Side-chain swaps in a minibinder against an AbiEii/AbiGii family nucleotidyl transferase

The binder covers a broad, largely helical surface of its target, a nucleotidyl transferase of the AbiEii/AbiGii toxin family from an uncultured Sphaerochaeta species. This surface includes a hydrophobic strip near the N-terminus, a second patch of aromatic and aliphatic side chains, and a region rich in lysine and arginine. All structures and binding effects described here are computed with a model, and none is measured.

Target sequence: MNLKELTEQERVDIQSFISETFPAMPFSTRPFTVKIVPAARTFLEKAFLLHEEFHKPTSEMRTNRMSRHLYDLEKMMDTPIAHKAIQDRNLYNEIVTHRKKYIGLKGFDYASLAPEHTNFIPPTAISHHWKRDYQAMRENIIYGPSIDYETLIKRIRILNVRFNQSAMVIKIE

Starting binder, 76 residues: DEEYLDFLEDENLSEEEFFSDAFEVLRELFEDYGMEFTEEQMEKVRDFFEKRNLTKKGRAIYFRAIIKQLKKKFSQ

Binder helix 2 presents acidic side chains to target K46, K56, R62 and R68. Helix 3 runs past both target H98 and Y102 and the hydrophobic strip, where helix 4 meets target L6, I14, F17, I18 and F22. Each round applies swaps to the best design so far, called the reference, and is compared with it. Swaps always refer to binder residues.

1. The swaps S20->Q/E39->L are flagged in the prediction as probably binding tighter than the starting design. In helix 2, binder S20 touches only target I103, whereas the longer Q20 also reaches L49 and L105 and hydrogen-bonds to E52 and R62. In helix 3, binder L39 gives up the glutamate's hydrogen bonds to target H98 and Y102 and lies against R41, E94 and H98, while binder E43 takes over those bonds. Added reach and nonpolar contact may both help, but their shares are unknown. Both swaps are carried forward.

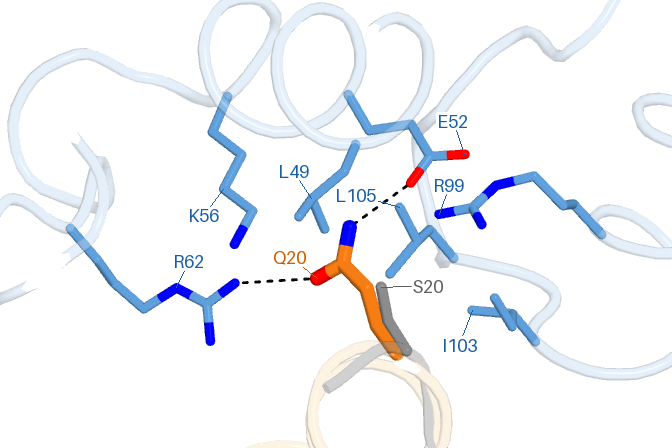
S20->Q, with the old side chain in gray, the new one in orange and target residues, including L49, E52, R62 and I103, in blue. The close-ups each come from a single predicted structure, whose polar contacts are dashed; the discussion ignores those that don't recur across predictions.

2. The modeled complex suggests that L39->A/I66->R loosens binding relative to the reference. Binder A39 keeps target H98 but no longer reaches R41 or E94. In helix 4, binder R66 adds target I18 and F22 to the isoleucine's contact with F17, which brings a charge into the hydrophobic strip. Either the lost packing or the cost of drawing that charge out of water could be responsible. The reference stands.

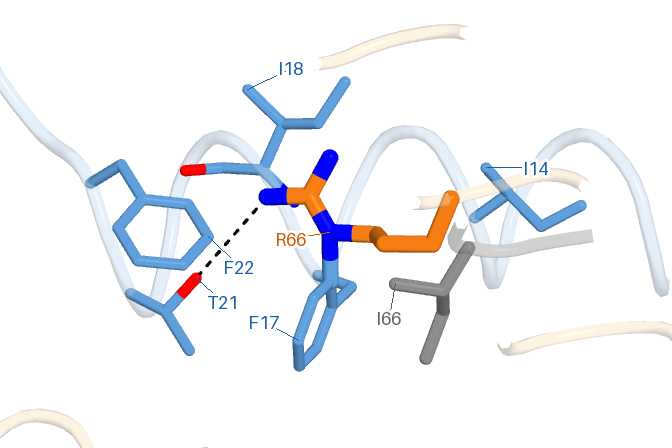
I66->R beside target F17, I18 and F22.

3. The predicted effect of E16->L/F48->L is a large drop in affinity. In the reference, binder E16 in helix 2 lies along target residues I103 to K106 and forms a salt bridge with K106, while binder F48 in helix 3 rests on target I14 and F17. The variant cannot be placed reliably, so its contacts are unknown. Leucine may cover the strip less well than an aromatic ring, but neither swap is isolated, and both are dropped.

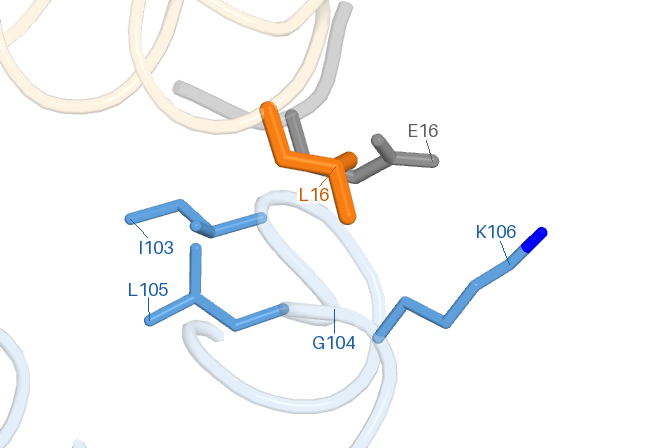
E16->L beside target I103, G104, L105 and K106.

4. The pair E16->W/F23->V is flagged by the model as probably far looser than the reference. A bulky ring replaces the glutamate beside target K106, and binder position 23, also in helix 2, loses the ring that meets target Y102 and I103. No dependable binding arrangement emerges. Valine is short and poorly suited to helices, which offers one explanation, though the tryptophan may also contribute. Neither is kept.

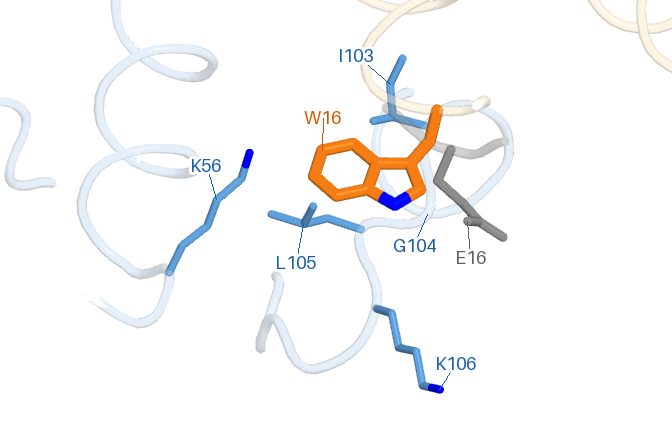
E16->W with target K56 and residues I103 to K106.

5. In the modeled complex, Y62->F/K73->R weakens binding. Both sites are in helix 4. Binder F62 still touches target L6, E10 and I14 but lacks the hydroxyl that bonds to E10. Binder R73 shifts its packing from target F22 to I18 and hydrogen-bonds to the backbone of I18 and P23 as well as F22. Elsewhere, binder E16 loses its salt bridge. The new bonds apparently fail to offset the losses, and the reference is unchanged.

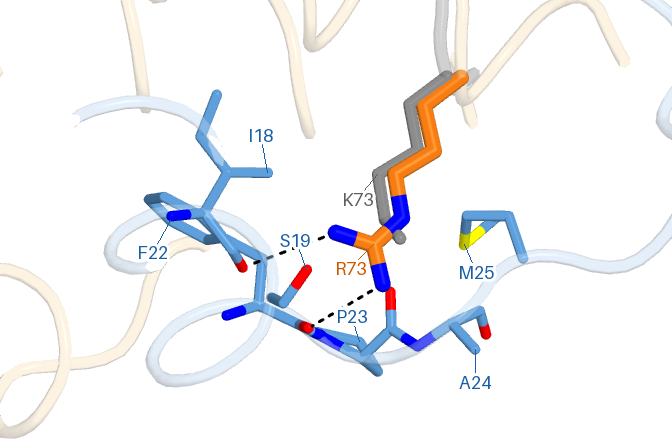
K73->R near target I18, F22 and P23.

6. For Q41->I/I66->Y, the computed result is much lower affinity. Binder Q41 in helix 3 sits against target T21 and F22 and donates a hydrogen bond to the T21 backbone, which an isoleucine side chain cannot do. Tyrosine may also be too large where binder I66 meets target F17. Without a trustworthy structure for the variant, both ideas remain inferences. The swaps are discarded.

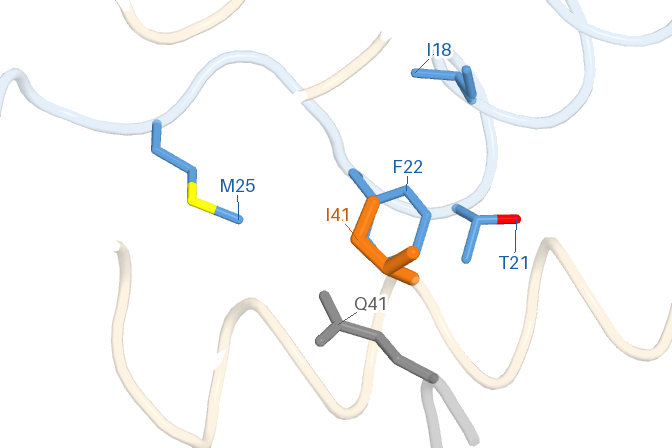
Q41->I laid onto the earlier design's pose, near target T21 and F22.

7. The swaps D21->Q/K44->P are flagged as probably much looser in predicted binding. The first removes the helix 2 charge that pairs with target R62. The second replaces a lysine touching target T21 with proline, which lacks a backbone amide hydrogen and may distort helix 3. The model finds no convincing placement, leaving the cause unresolved, and the reference stays.

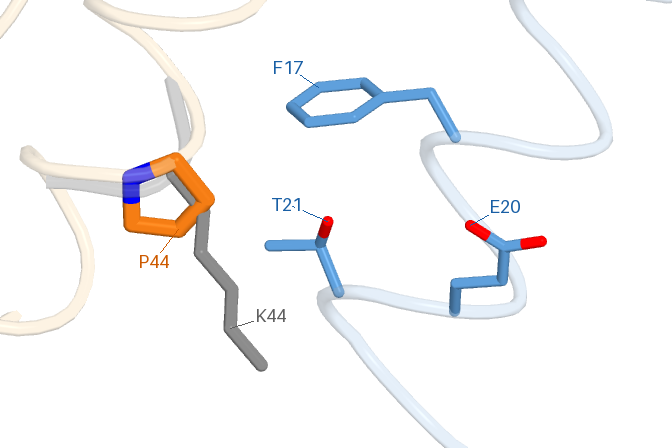
K44->P laid onto the earlier design's pose, beside target F17, E20 and T21.

8. The modeled complex suggests that E16->P/Q69->E leaves binding about the same. Binder P16 loses target K106 but keeps I103, G104 and L105, and proline is often tolerated near the start of a helix. In helix 4, binder E69 touches target I18 as the glutamine does, and binder L70 joins it there. The K106 salt bridge thus looks dispensable, which turns suspicion in rounds 3 and 4 toward the lost phenylalanines without proving the case. Neither swap is adopted.

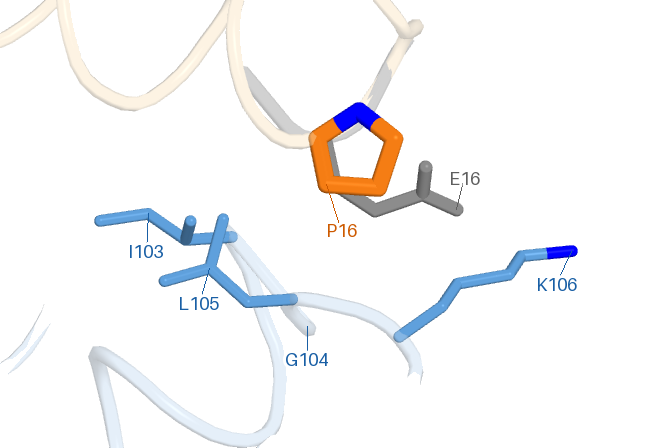
E16->P alongside target residues I103 to K106.

9. The expected effect of K73->H is essentially unchanged affinity. Histidine preserves the hydrogen bond to the target F22 backbone while moving its packing from F22 to I18 and A24. Binder E36 loses contact with target P38, as binder I66 does with target F17. Position 73 appears not to require lysine, but the reference is retained.

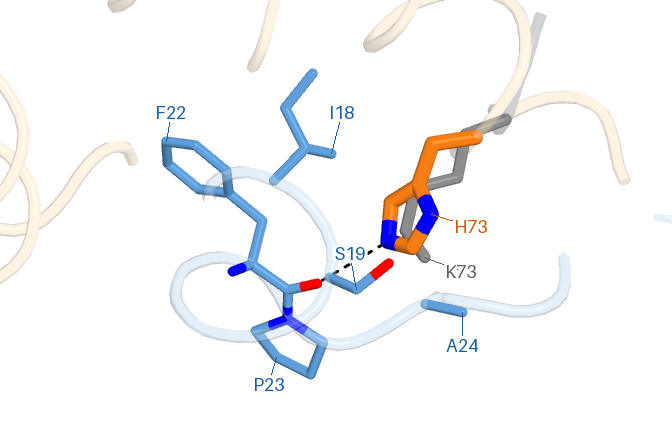
K73->H near target I18, F22 and A24.

10. The pair M42->F/V45->R is flagged in the computation as probably binding far more loosely. In helix 3 of the reference, M42 only grazes target H98, and binder V45 lies on target F17. The variant's position is too uncertain to read contacts from. A long, charged arginine plausibly suits that nonpolar site poorly, and the rigid ring at position 42 may add crowding. Both are set aside.

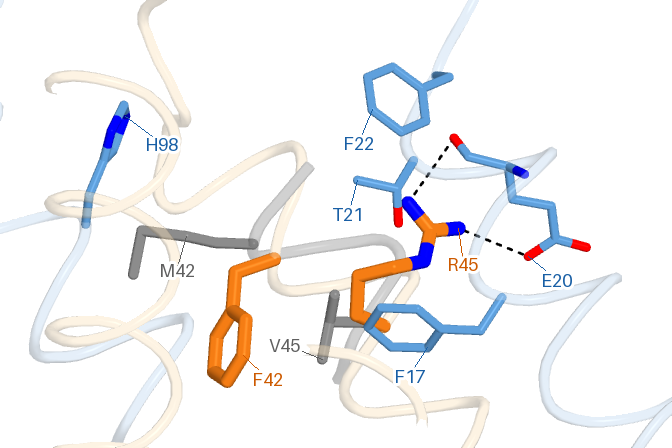
M42->F/V45->R with target F17, T21, F22 and H98.

11. Modeling suggests that E24->K/E28->V greatly loosens binding. In helix 2 of the reference, E24 pairs with target K46 and touches L49 and H69, while binder E28 pairs with target K46 and R68. Reversing one charge and removing the other probably spoils the match to this basic patch, even though it ends a like-charge approach to target D72. No reliable complex is available to confirm this, and the reference holds.

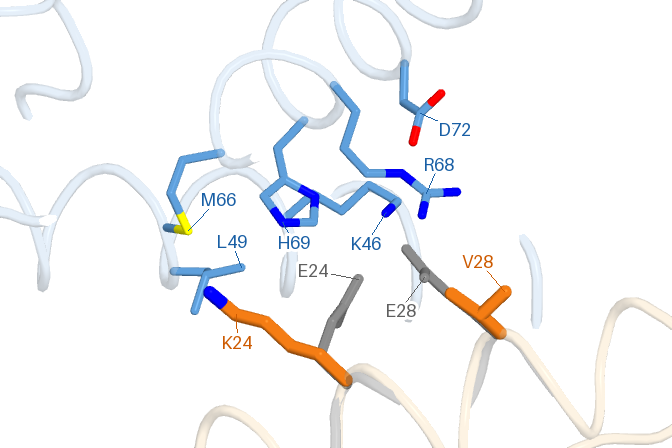
E24->K/E28->V laid onto the earlier design's pose, with target K46, R68, H69 and D72.

12. For E43->K/Q69->M, the prediction is higher affinity. Binder M69 extends the glutamine's contact with target I18 to I14 and Q15, as suits a flexible nonpolar chain on this strip. Binder K43 still touches target Y102 but loses the glutamate's hydrogen bonds and its contact with H98. Elsewhere, binder F19 gains target I103, and binder K73 releases target F22. Broader hydrophobic contact is a plausible cause, although neither swap is tested alone. Both enter the reference.

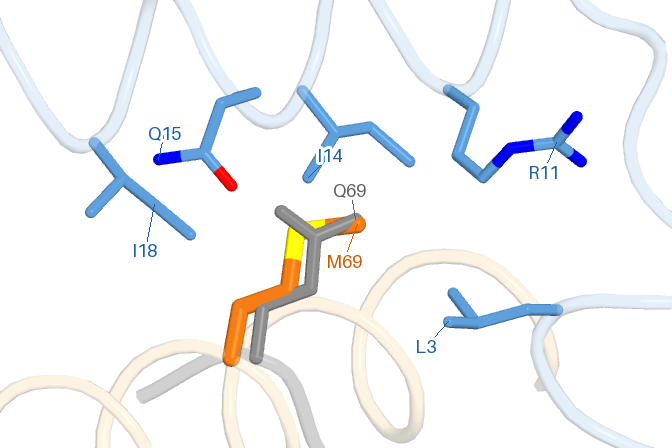
Q69->M beside target I14, Q15 and I18.

13. The swaps F23->Y/M69->I are flagged by the model as probably far looser than the new reference. Tyrosine adds a hydroxyl where binder F23 meets target Y102 and I103, and branched isoleucine has less reach than the methionine spanning target I14, Q15 and I18. Either change might disturb the fit, but the variant yields no credible arrangement to inspect. Neither is carried forward.

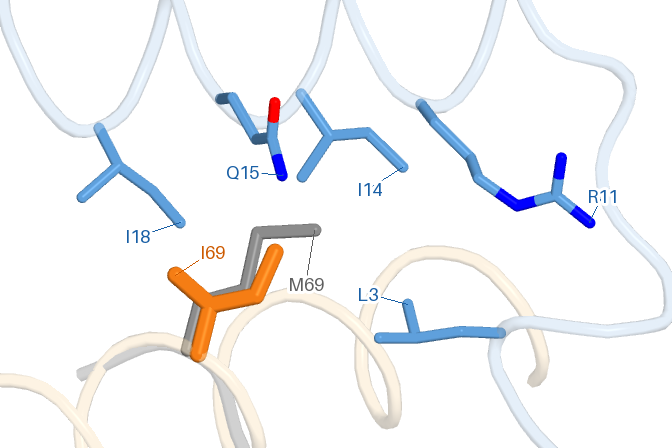
M69->I beside target I14, Q15 and I18.

14. The modeled complex suggests that R46->H tightens binding. In helix 3, binder H46 stays against target Y102 but loses the arginine's hydrogen bonds to the Y102 and I103 backbone. Farther away, binder D6 and E31 gain salt bridges to target R65 and K35, respectively, and binder D32 gains a backbone hydrogen bond with target F32. The improvement belongs to this single swap, though the local contacts do not explain it. H46 joins the reference.

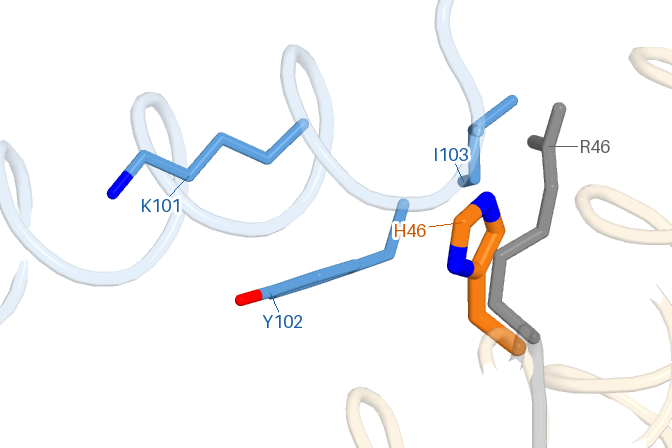
R46->H with target K101, Y102 and I103.

15. The predicted effect of L39->E/H46->F is lower affinity. Binder E39 keeps target H98 and forms a salt bridge with R41, but it gives up the leucine's packing on R41 and E94 and brings a like charge near E94. Binder F46 touches target Y102 as the histidine does. Binder Q20 loses target L49, and the recently gained bonds from binder E31 and D32 disappear. A preference for leucine at position 39 would agree with rounds 1 and 2, though each includes a second swap. The reference is kept.

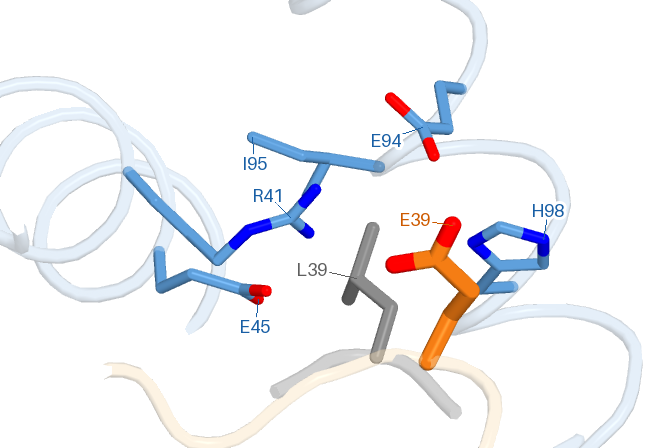
L39->E among target R41, E94 and H98.

The best design is the one from round 14. It carries S20->Q/E39->L/E43->K/R46->H/Q69->M and is predicted to bind far better than the start, with a confidently modeled interface.

Final sequence: DEEYLDFLEDENLSEEEFFQDAFEVLRELFEDYGMEFTLEQMKKVHDFFEKRNLTKKGRAIYFRAIIKMLKKKFSQ

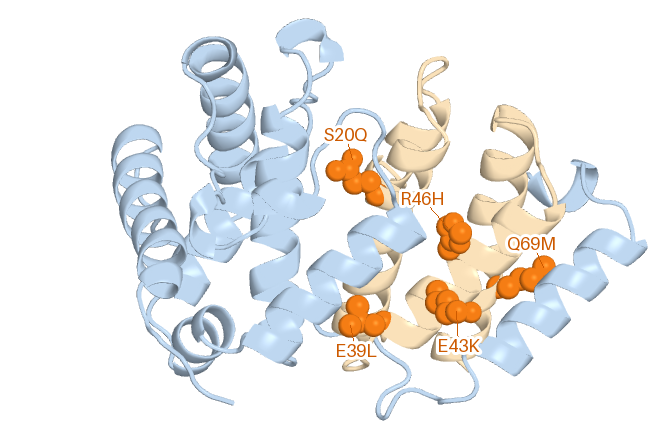
The final complex, with the target in pale blue, the binder in pale orange and side chains that differ from the start as orange spheres.

The predictions favor a binder that meets the target's basic region with acids and its hydrophobic patches with well-fitted nonpolar side chains. On binder helix 2, that means acidic D21, E24 and E28, a long hydrogen-bonding Q20 reaching target E52 and R62, and F23 against target Y102 and I103. On helix 3, the favored residues are L39 beside target H98, polar Q41 at the target T21 backbone, and H46 on target Y102, the only gain traced to a single swap. Binder V45, F48, Y62, I66 and M69 cover the hydrophobic strip, with the tyrosine hydroxyl bonding to target E10. Binder positions 16 and 73 tolerate some substitutions. With the caution that the evidence comes from paired swaps, the predictions disfavor arginine facing target F17, smaller side chains at binder positions 23, 39 and 48, tyrosine at 23 or 66, loss of the acids facing target K46, and proline in the middle of helix 3.